The target was a DUF2199 domain-containing protein from Mucilaginibacter, possibly a single domain of it: MCDAKILSQKGTSVVSRCSECQCLFIWHHNLILSFTPDQFIQFKNFAIDLDFGDHSFPFPDGQERVVMRTPVNDIQLTFTVDEWEDFHVAMDEAIYMQEIYALVDGGK

The starting nanobody, numbered sequentially along its chain, was: EVQLVESGGGLVQPGGSLRLSCAASGFTFTHYEMSWVRQAPGKGLEWIGRIGPFGATDYNPSLKSLVTISRDNSKNTLYLQMNSLRAEDTATYYCAREHPATGGLDYWGQGTTVTVSS

Co-folded model of the target and the binder:
């Protein structure tokens, strides 16, 4: 069983990590995404490479959203511009906090 | 402009294997789900399968044992490996891009023709 600790929180996005298995979790609205450490970095790099302005589409409610694929073909994430900014900040801070905890806790 | 260019088609013996390629340009290939579709002479379109940006695949159940879809995001290239080819696999093979918001196939290549004959 994982006892996940929060690494970052911004708006509707929270990133946590289980100290036992080292899995990372992104909590976004009503979804939880789970990653190994390597998968998290790959996903973060994928998200950074996706420009909102070039990949946004109008939705039925009139708002523009970026559509980002996940490793599961049938599931996509969508973000308004404000949600997209918060999502990136949350992931960046999670990486930073892992580095801080590694220095303080002796690598754990 | 979005471009998809298939290659690797040709004449192959029954029981043989063939790998088709699809070169993509004009869009961020690494972020799109891609499909292969074929059309035998005088027949309708038959969906073969798709592959997502992270490598997950979904196949037409009737073709699953005969094909493998892969991609190389560093080369902006989509692949279709076909094995144990039969005469009924003779067709024009198309690669196509999935529209992120609707899920429909919005851009298609010109196709490459595979003929399986002895």
């Amino acid at each position: 069983m994982c006892d996940a600790k929060i690494l970052s929180q911004k708006g509707t996005s929270v990133v946590s990590r289980c100290s036992e298995c080292q899995c990372l979790f992104i909590w976004h609205h009503n979804l939880i995404l789970s990653f190994t450490p390597d998968q998290f970095i790959q996903f973060k790099n994928f998200a950074i490479d996706l420009d909102f302005g070039d990949h946004s589409f109008p939705f039925p409610d009139g708002q523009e959203r970026v559509v980002m694929r996940t490793p599961v073909n049938d599931i996509q994430l969508t973000f308004t511009v404000d949600e997209w900014e918060d999502f990136h900040v949350a992931m960046d801070e999670a990486i930073y906090m892992q580095e801080i905890y590694a220095l303080v806790d002796g690598g754990k | 402009e979005v471009q998809l260019v298939e290659s690797g088609g040709g004449l192959v013996q029954p029981g043989g294997s063939l790998r088709l390629s699809c070169a993509a340009s004009g869009f961020t290939f690494t972020h799109y789900e891609m499909s292969w579709v074929r059309q035998a002479p005088g027949k309708g379109l038959e969906w073969i399968g798709r592959i997502g940006p992270f490598g997950a695949t979904d196949y037409n159940p009737s073709l699953k044992s005969l094909v493998t879809i892969s991609r190389d995001n560093s080369k902006n290239t989509l692949y279709l490996q076909m094995n144990s080819l039969r005469a009924e696999d003779t067709a024009t093979y198309y690669c196509a891009r999935e529209h992120p918001a609707t899920g429909g196939l919005d851009y298609w290549g010109q196709g490459t023709t595979v003929t399986v004959s002895s």

All structures and effects on binding are plausible computed estimates rather than measurements.

The first variant combined F54N and E98K. Binder F54, in CDR2, had rested against target F43, F46, T70 and P71, while E98, in CDR3, had formed a salt bridge with target R69. The variant came out behind the start in the prediction and had no reliable pose. Asparagine probably covered the hydrophobic patch poorly, and lysine may have repelled R69.

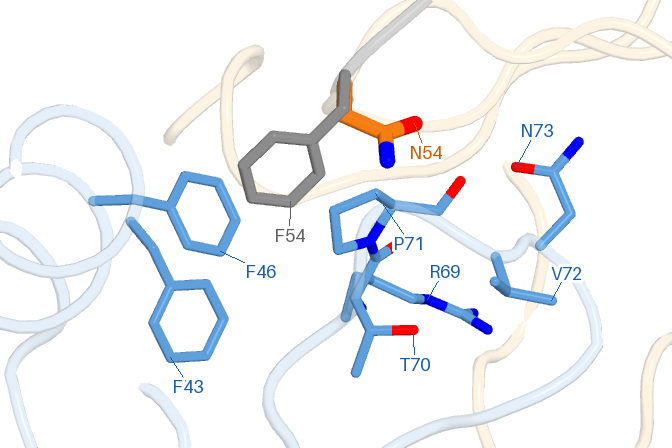
F54N is overlaid on the earlier pose near target F43, F46 and P71, with the old side chain gray, the new one orange and target residues blue. In every panel, a dashed line is a polar contact in that particular model; the text counts only contacts that most of the models share.

T30R and E33Y altered CDR1, where T30 had grazed target F46 and E33 had paired with the charge of target R69. The modelled interaction got weaker, and the binder's placement became uncertain. The shift toward positive charge near R69 may have contributed, although neither substitution was tested alone.

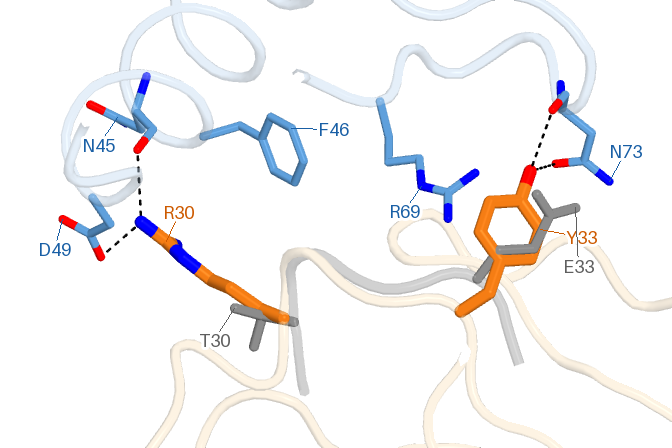
T30R and E33Y are shown with target F46, D49, R69 and N73.

G52Q and D58S changed two neighbours of target N73: G52 had lightly touched it, and D58 had hydrogen-bonded to it while lying near the like charge of target D74. This variant underperformed in silico, without a dependable pose. Crowding at position 52 or a lost hydrogen bond could have outweighed any relief of repulsion.

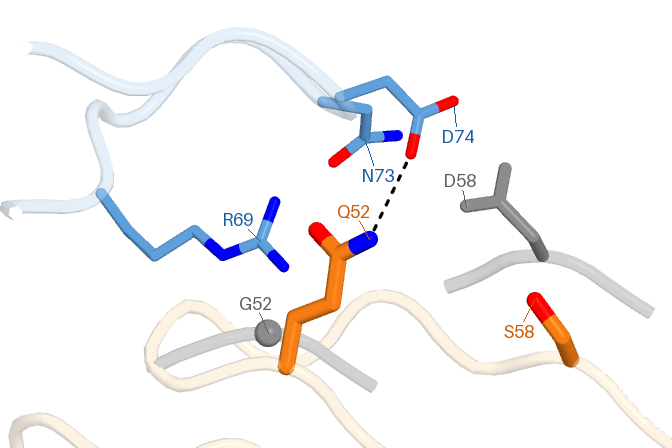
G52Q and D58S appear beside target R69, N73 and D74.

T28I replaced a threonine in marginal contact with target H55, and F54Y added a hydroxyl to the ring lying against target F43 and F46. The pair fell behind in the prediction, and no clear binding mode emerged. Burying a polar hydroxyl among nonpolar residues may have been costly.

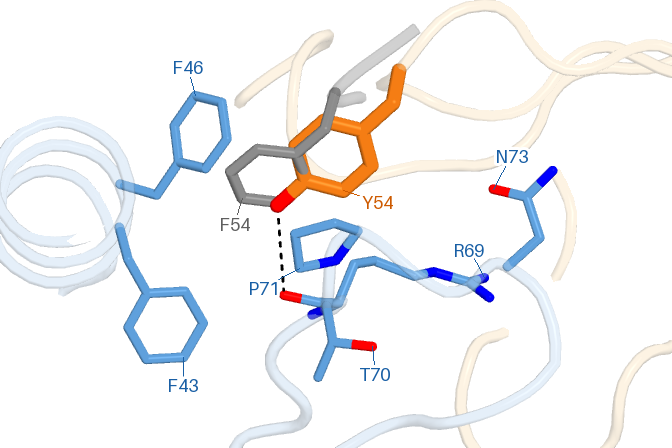
F54Y is shown among target F43, F46, T70 and P71.

F54Y was next paired with D58G, changing the same ring and removing the side chain bonded to target N73. The modelled interaction weakened, leaving the pose unresolved. The shared tyrosine was a plausible cause, though glycine could also have loosened CDR2.

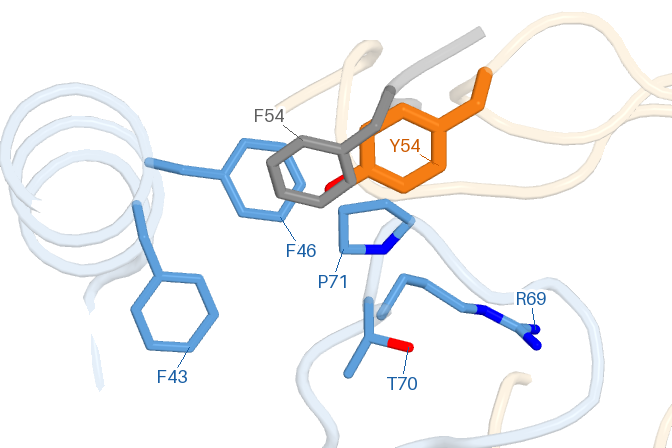
F54Y is drawn with target F43, F46, R69 and P71.

T30V and T57M replaced binder threonines that had only brushed target F46 and N73, respectively. The variant underperformed the start in silico and could not be placed reliably. Such faint original contacts did not explain the result.

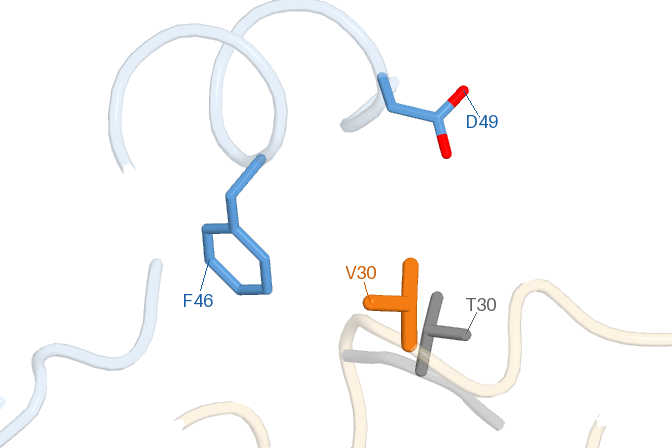
T30V appears beside target F46 and D49.

F54L and T57I changed the binder's ring on the patch around target F46 and the threonine skirting target N73. They came out behind in the prediction, with no settled pose. Leucine kept the hydrophobic character, so the patch may also have required phenylalanine's broad, flat shape, unless T57I was responsible.

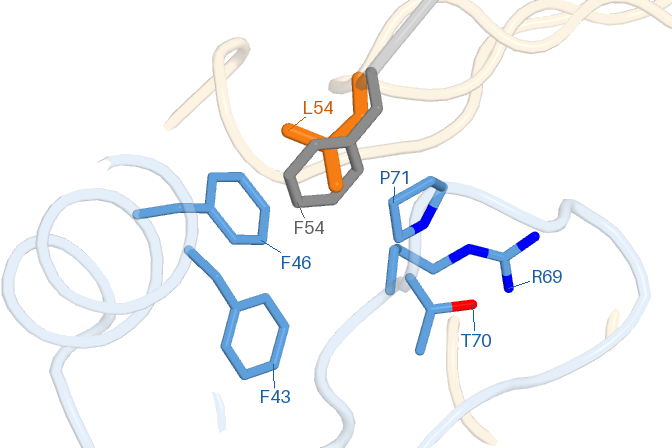
F54L is shown against target F43, F46, T70 and P71.

P53Q and A56F enlarged two CDR2 residues. P53 had lain against target F46 and R69, and the A56 backbone had hydrogen-bonded to target N73. The modelled interaction became weaker, and no new contacts could be assigned. The loop possibly sat too close to the target to accept the extra bulk.

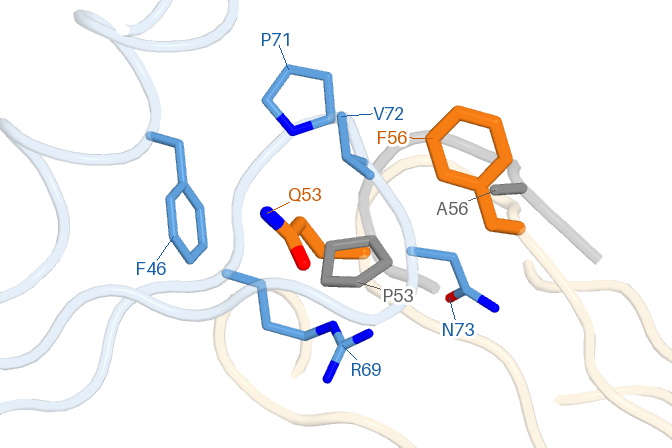
P53Q and A56F appear with target F46, R69 and N73.

T30I and F54N both concerned target F46, which binder T30 had grazed and F54 had pressed against. The variant trailed the running best in the prediction and lacked a trustworthy pose. Extra hydrophobic surface at the edge apparently could not compensate for the missing ring.

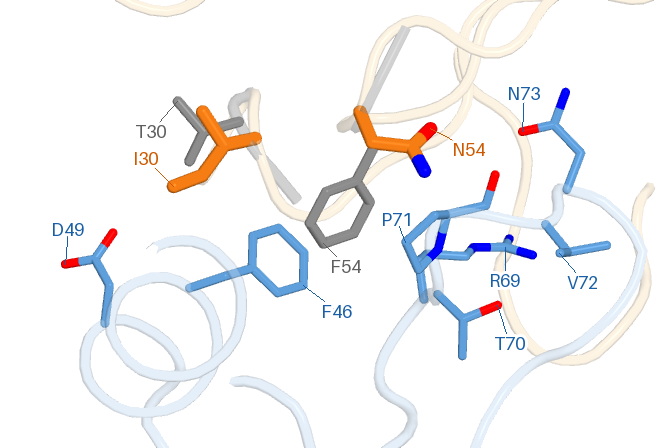
T30I and F54N are overlaid on the earlier pose near target F46, D49 and P71.

R50N replaced the binder's salt-bridge partner for target D74, and H99I replaced a CDR3 ring resting on target F57. Together they underperformed in silico, with the docking left uncertain. Neutral, shorter asparagine could not reproduce the ion pair, which was one likely cost.

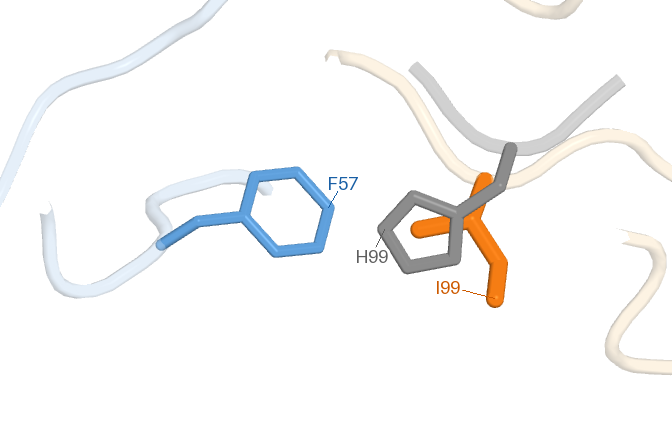
H99I is shown beside target F57.

T30V and A101Y altered a residue just reaching target F46 and a small CDR3 side chain set against target F57. The modelled interaction got weaker, and no convincing pose was found. Tyrosine might have stacked on F57, but may instead have been too large for the space.

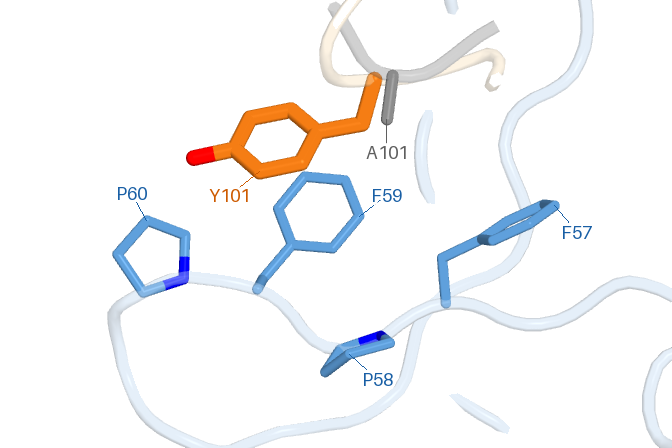
A101Y appears with target F57, P58, F59 and P60.

H31Y and P53S were also made on the starting design. Binder H31 had contacted target F46, D49 and L50 and hydrogen-bonded to the F46 backbone, while P53 had touched target F46 and R69. This variant came out far ahead in the prediction and became the running best. Y31 lay against target L50, H55 and R69, hydrogen-bonded to the backbone of target V67, and used its own backbone to bond to R69. S53 kept proline's partners, and binder F54 gained contact with R69 as E98 lost its salt bridge. Tyrosine's longer reach probably anchored CDR1, although serine may have helped by relaxing CDR2.

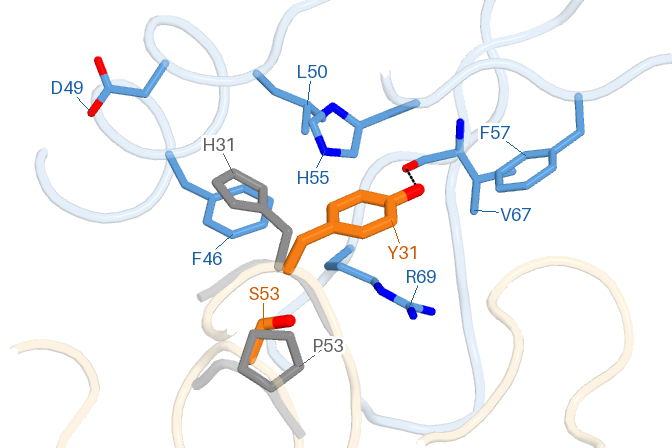
H31Y and P53S are shown with target F46, L50, H55, V67 and R69.

Y31H and A56G were applied to this design, replacing the tyrosine bonded to target V67 and the alanine whose backbone met target N73. The modelled interaction became much weaker, with no reliable pose. Glycine could in principle retain a backbone bond, so the shorter reach of histidine seemed the likelier cause.

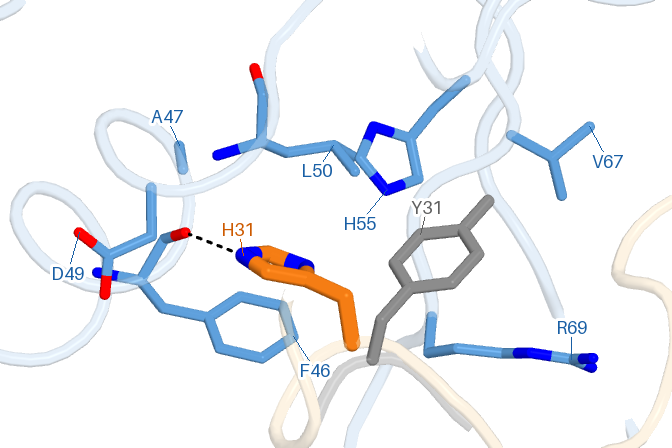
Y31H appears among target L50, H55, V67 and R69.

Y31F and R50H removed the hydroxyl directed at the target V67 backbone and the arginine paired with target D74. The variant underperformed the running best by a wide margin in silico, and its placement was unclear. Two polar anchors had probably been lost at once, and their costs could not be separated.

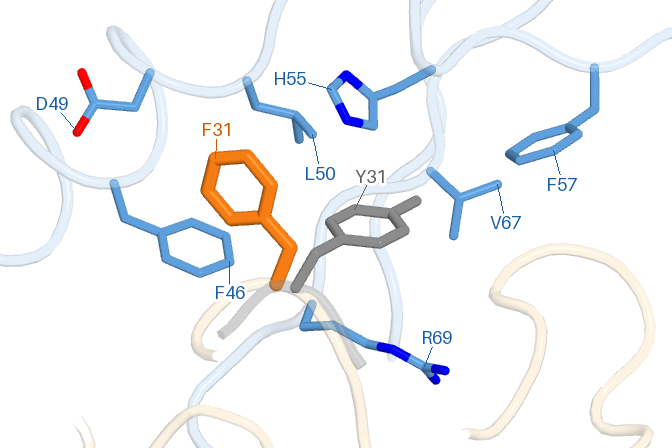
Y31F is drawn with target L50, H55, V67 and R69.

T28K and E33L changed both sides of CDR1. In the running best, T28 had only skimmed target H55, and E33 had rested against target N73. The variant outperformed that design in silico, and both substitutions were carried forward. K28 formed a salt bridge with target D49, hydrogen-bonded to its backbone and lay along D49 and L50, while L33 contacted target R69 and N73. The new ion pair, leucine's nonpolar packing against the arginine chain, or both could have accounted for the gain.

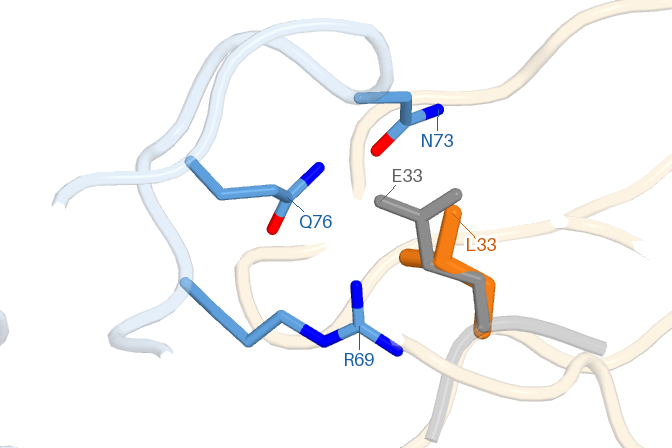
E33L is shown beside target R69, N73 and Q76.

K28S shortened the side chain paired with target D49, and G52T added a branched one where glycine had grazed target N73. The variant came out far behind in the prediction, without a dependable pose. Serine could not supply the salt bridge, and threonine may have crowded or strained CDR2.

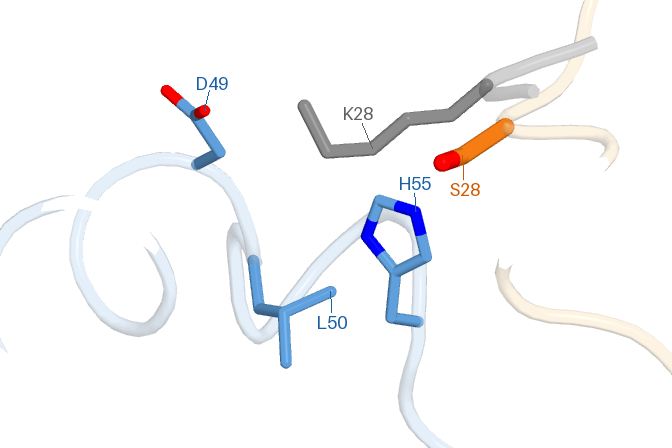
K28S appears with target D49, L50 and H55.

R50Q and G52I replaced the binder's partner for target D74 and the same glycine beside target N73. The modelled interaction weakened sharply, and the complex was poorly defined. As with the earlier substitutions at these positions, lost charge and added bulk were both plausible causes.

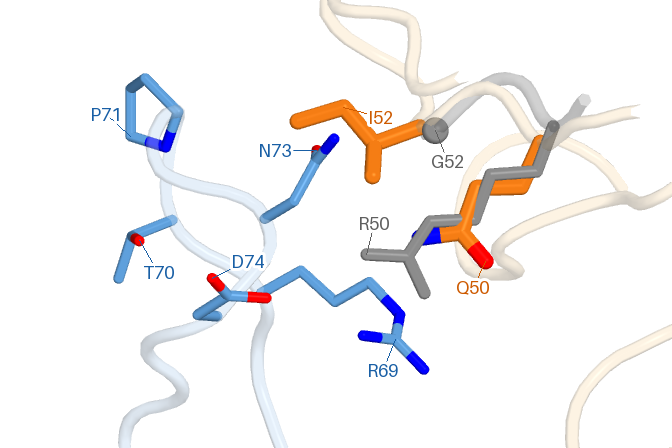
R50Q and G52I are shown near target R69, N73 and D74.

Y31H and L33Y changed the tyrosine contacting target F46, L50, H55, V67 and R69 and the leucine against target R69 and N73. The variant underperformed in silico, though it retained a pose. H31 hydrogen-bonded to target D49 and kept the backbone bond to R69, but lost H55 and V67. Y33 kept leucine's partners and added hydrogen bonds to target Q76 and the N73 backbone. Elsewhere, binder T30 and Y32 gained packing on target F46 and H55, respectively, K28 and F54 lost packing on target D49 and F43, and D58 approached the like charge of target D74. The new bonds apparently did not make up for the displaced anchors.

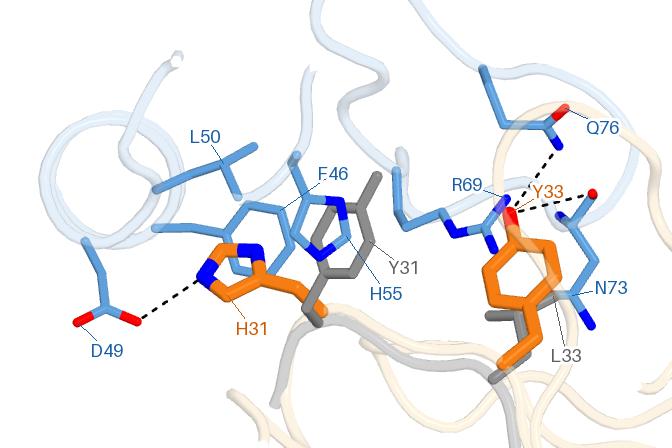
Y31H and L33Y appear with target D49, H55, R69, N73 and Q76.

L33Y and S53Q enlarged two binder residues touching target R69, with L33 also meeting target N73 and S53 meeting target F46. The variant fell far behind in the prediction and gave no clear pose. Because Y33 had been accommodated in the preceding variant, crowding by glutamine was the more likely explanation.

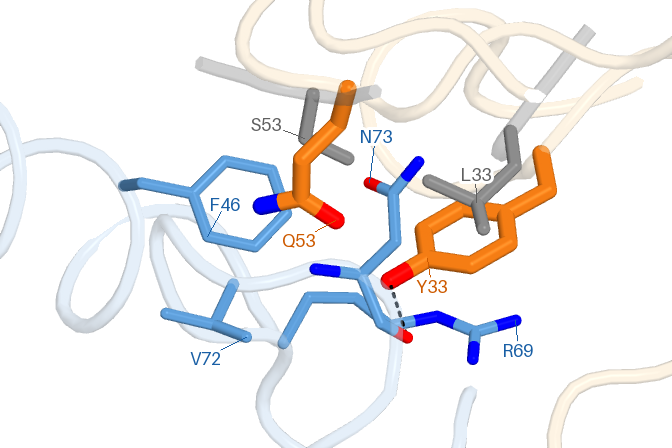
L33Y and S53Q are drawn with target F46, R69, V72 and N73.

The best design overall carried T28K, H31Y, E33L and P53S. It came out far ahead of the start in the prediction, with a moderately confident interface, and its sequence was: EVQLVESGGGLVQPGGSLRLSCAASGFKFTYYLMSWVRQAPGKGLEWIGRIGSFGATDYNPSLKSLVTISRDNSKNTLYLQMNSLRAEDTATYYCAREHPATGGLDYWGQGTTVTVSS

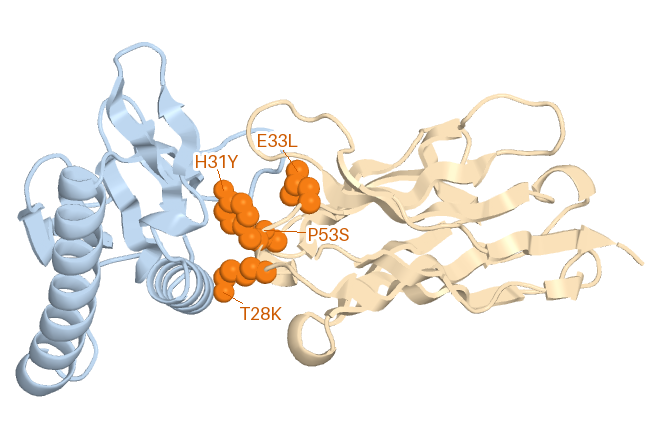
The final complex is shown with the target pale blue, the binder pale orange and the side chains differing from the start as orange spheres.

Against this target, the predictions favored two aromatic anchors on the binder: tyrosine at 31, reaching target L50, H55, R69 and the V67 backbone, and phenylalanine at 54, covering the patch around target F43, F46 and P71. They also favored positive side chains at 28 and 50, opposite target D49 and D74, and leucine at 33 against target R69 and N73, with no salt bridge to R69 required. CDR2 did best with small residues at 52, 53 and 56 and with hydrogen bonds from D58 and the A56 backbone to target N73, while binder H99, P100 and A101 covered target F57.

The predictions disfavored variants that replaced binder Y31, R50 or F54, added bulk at 52, 53, 56 or 101, or placed tyrosine at 33 or lysine at 98. Because every variant carried two substitutions, each preference at a single position remained an inference.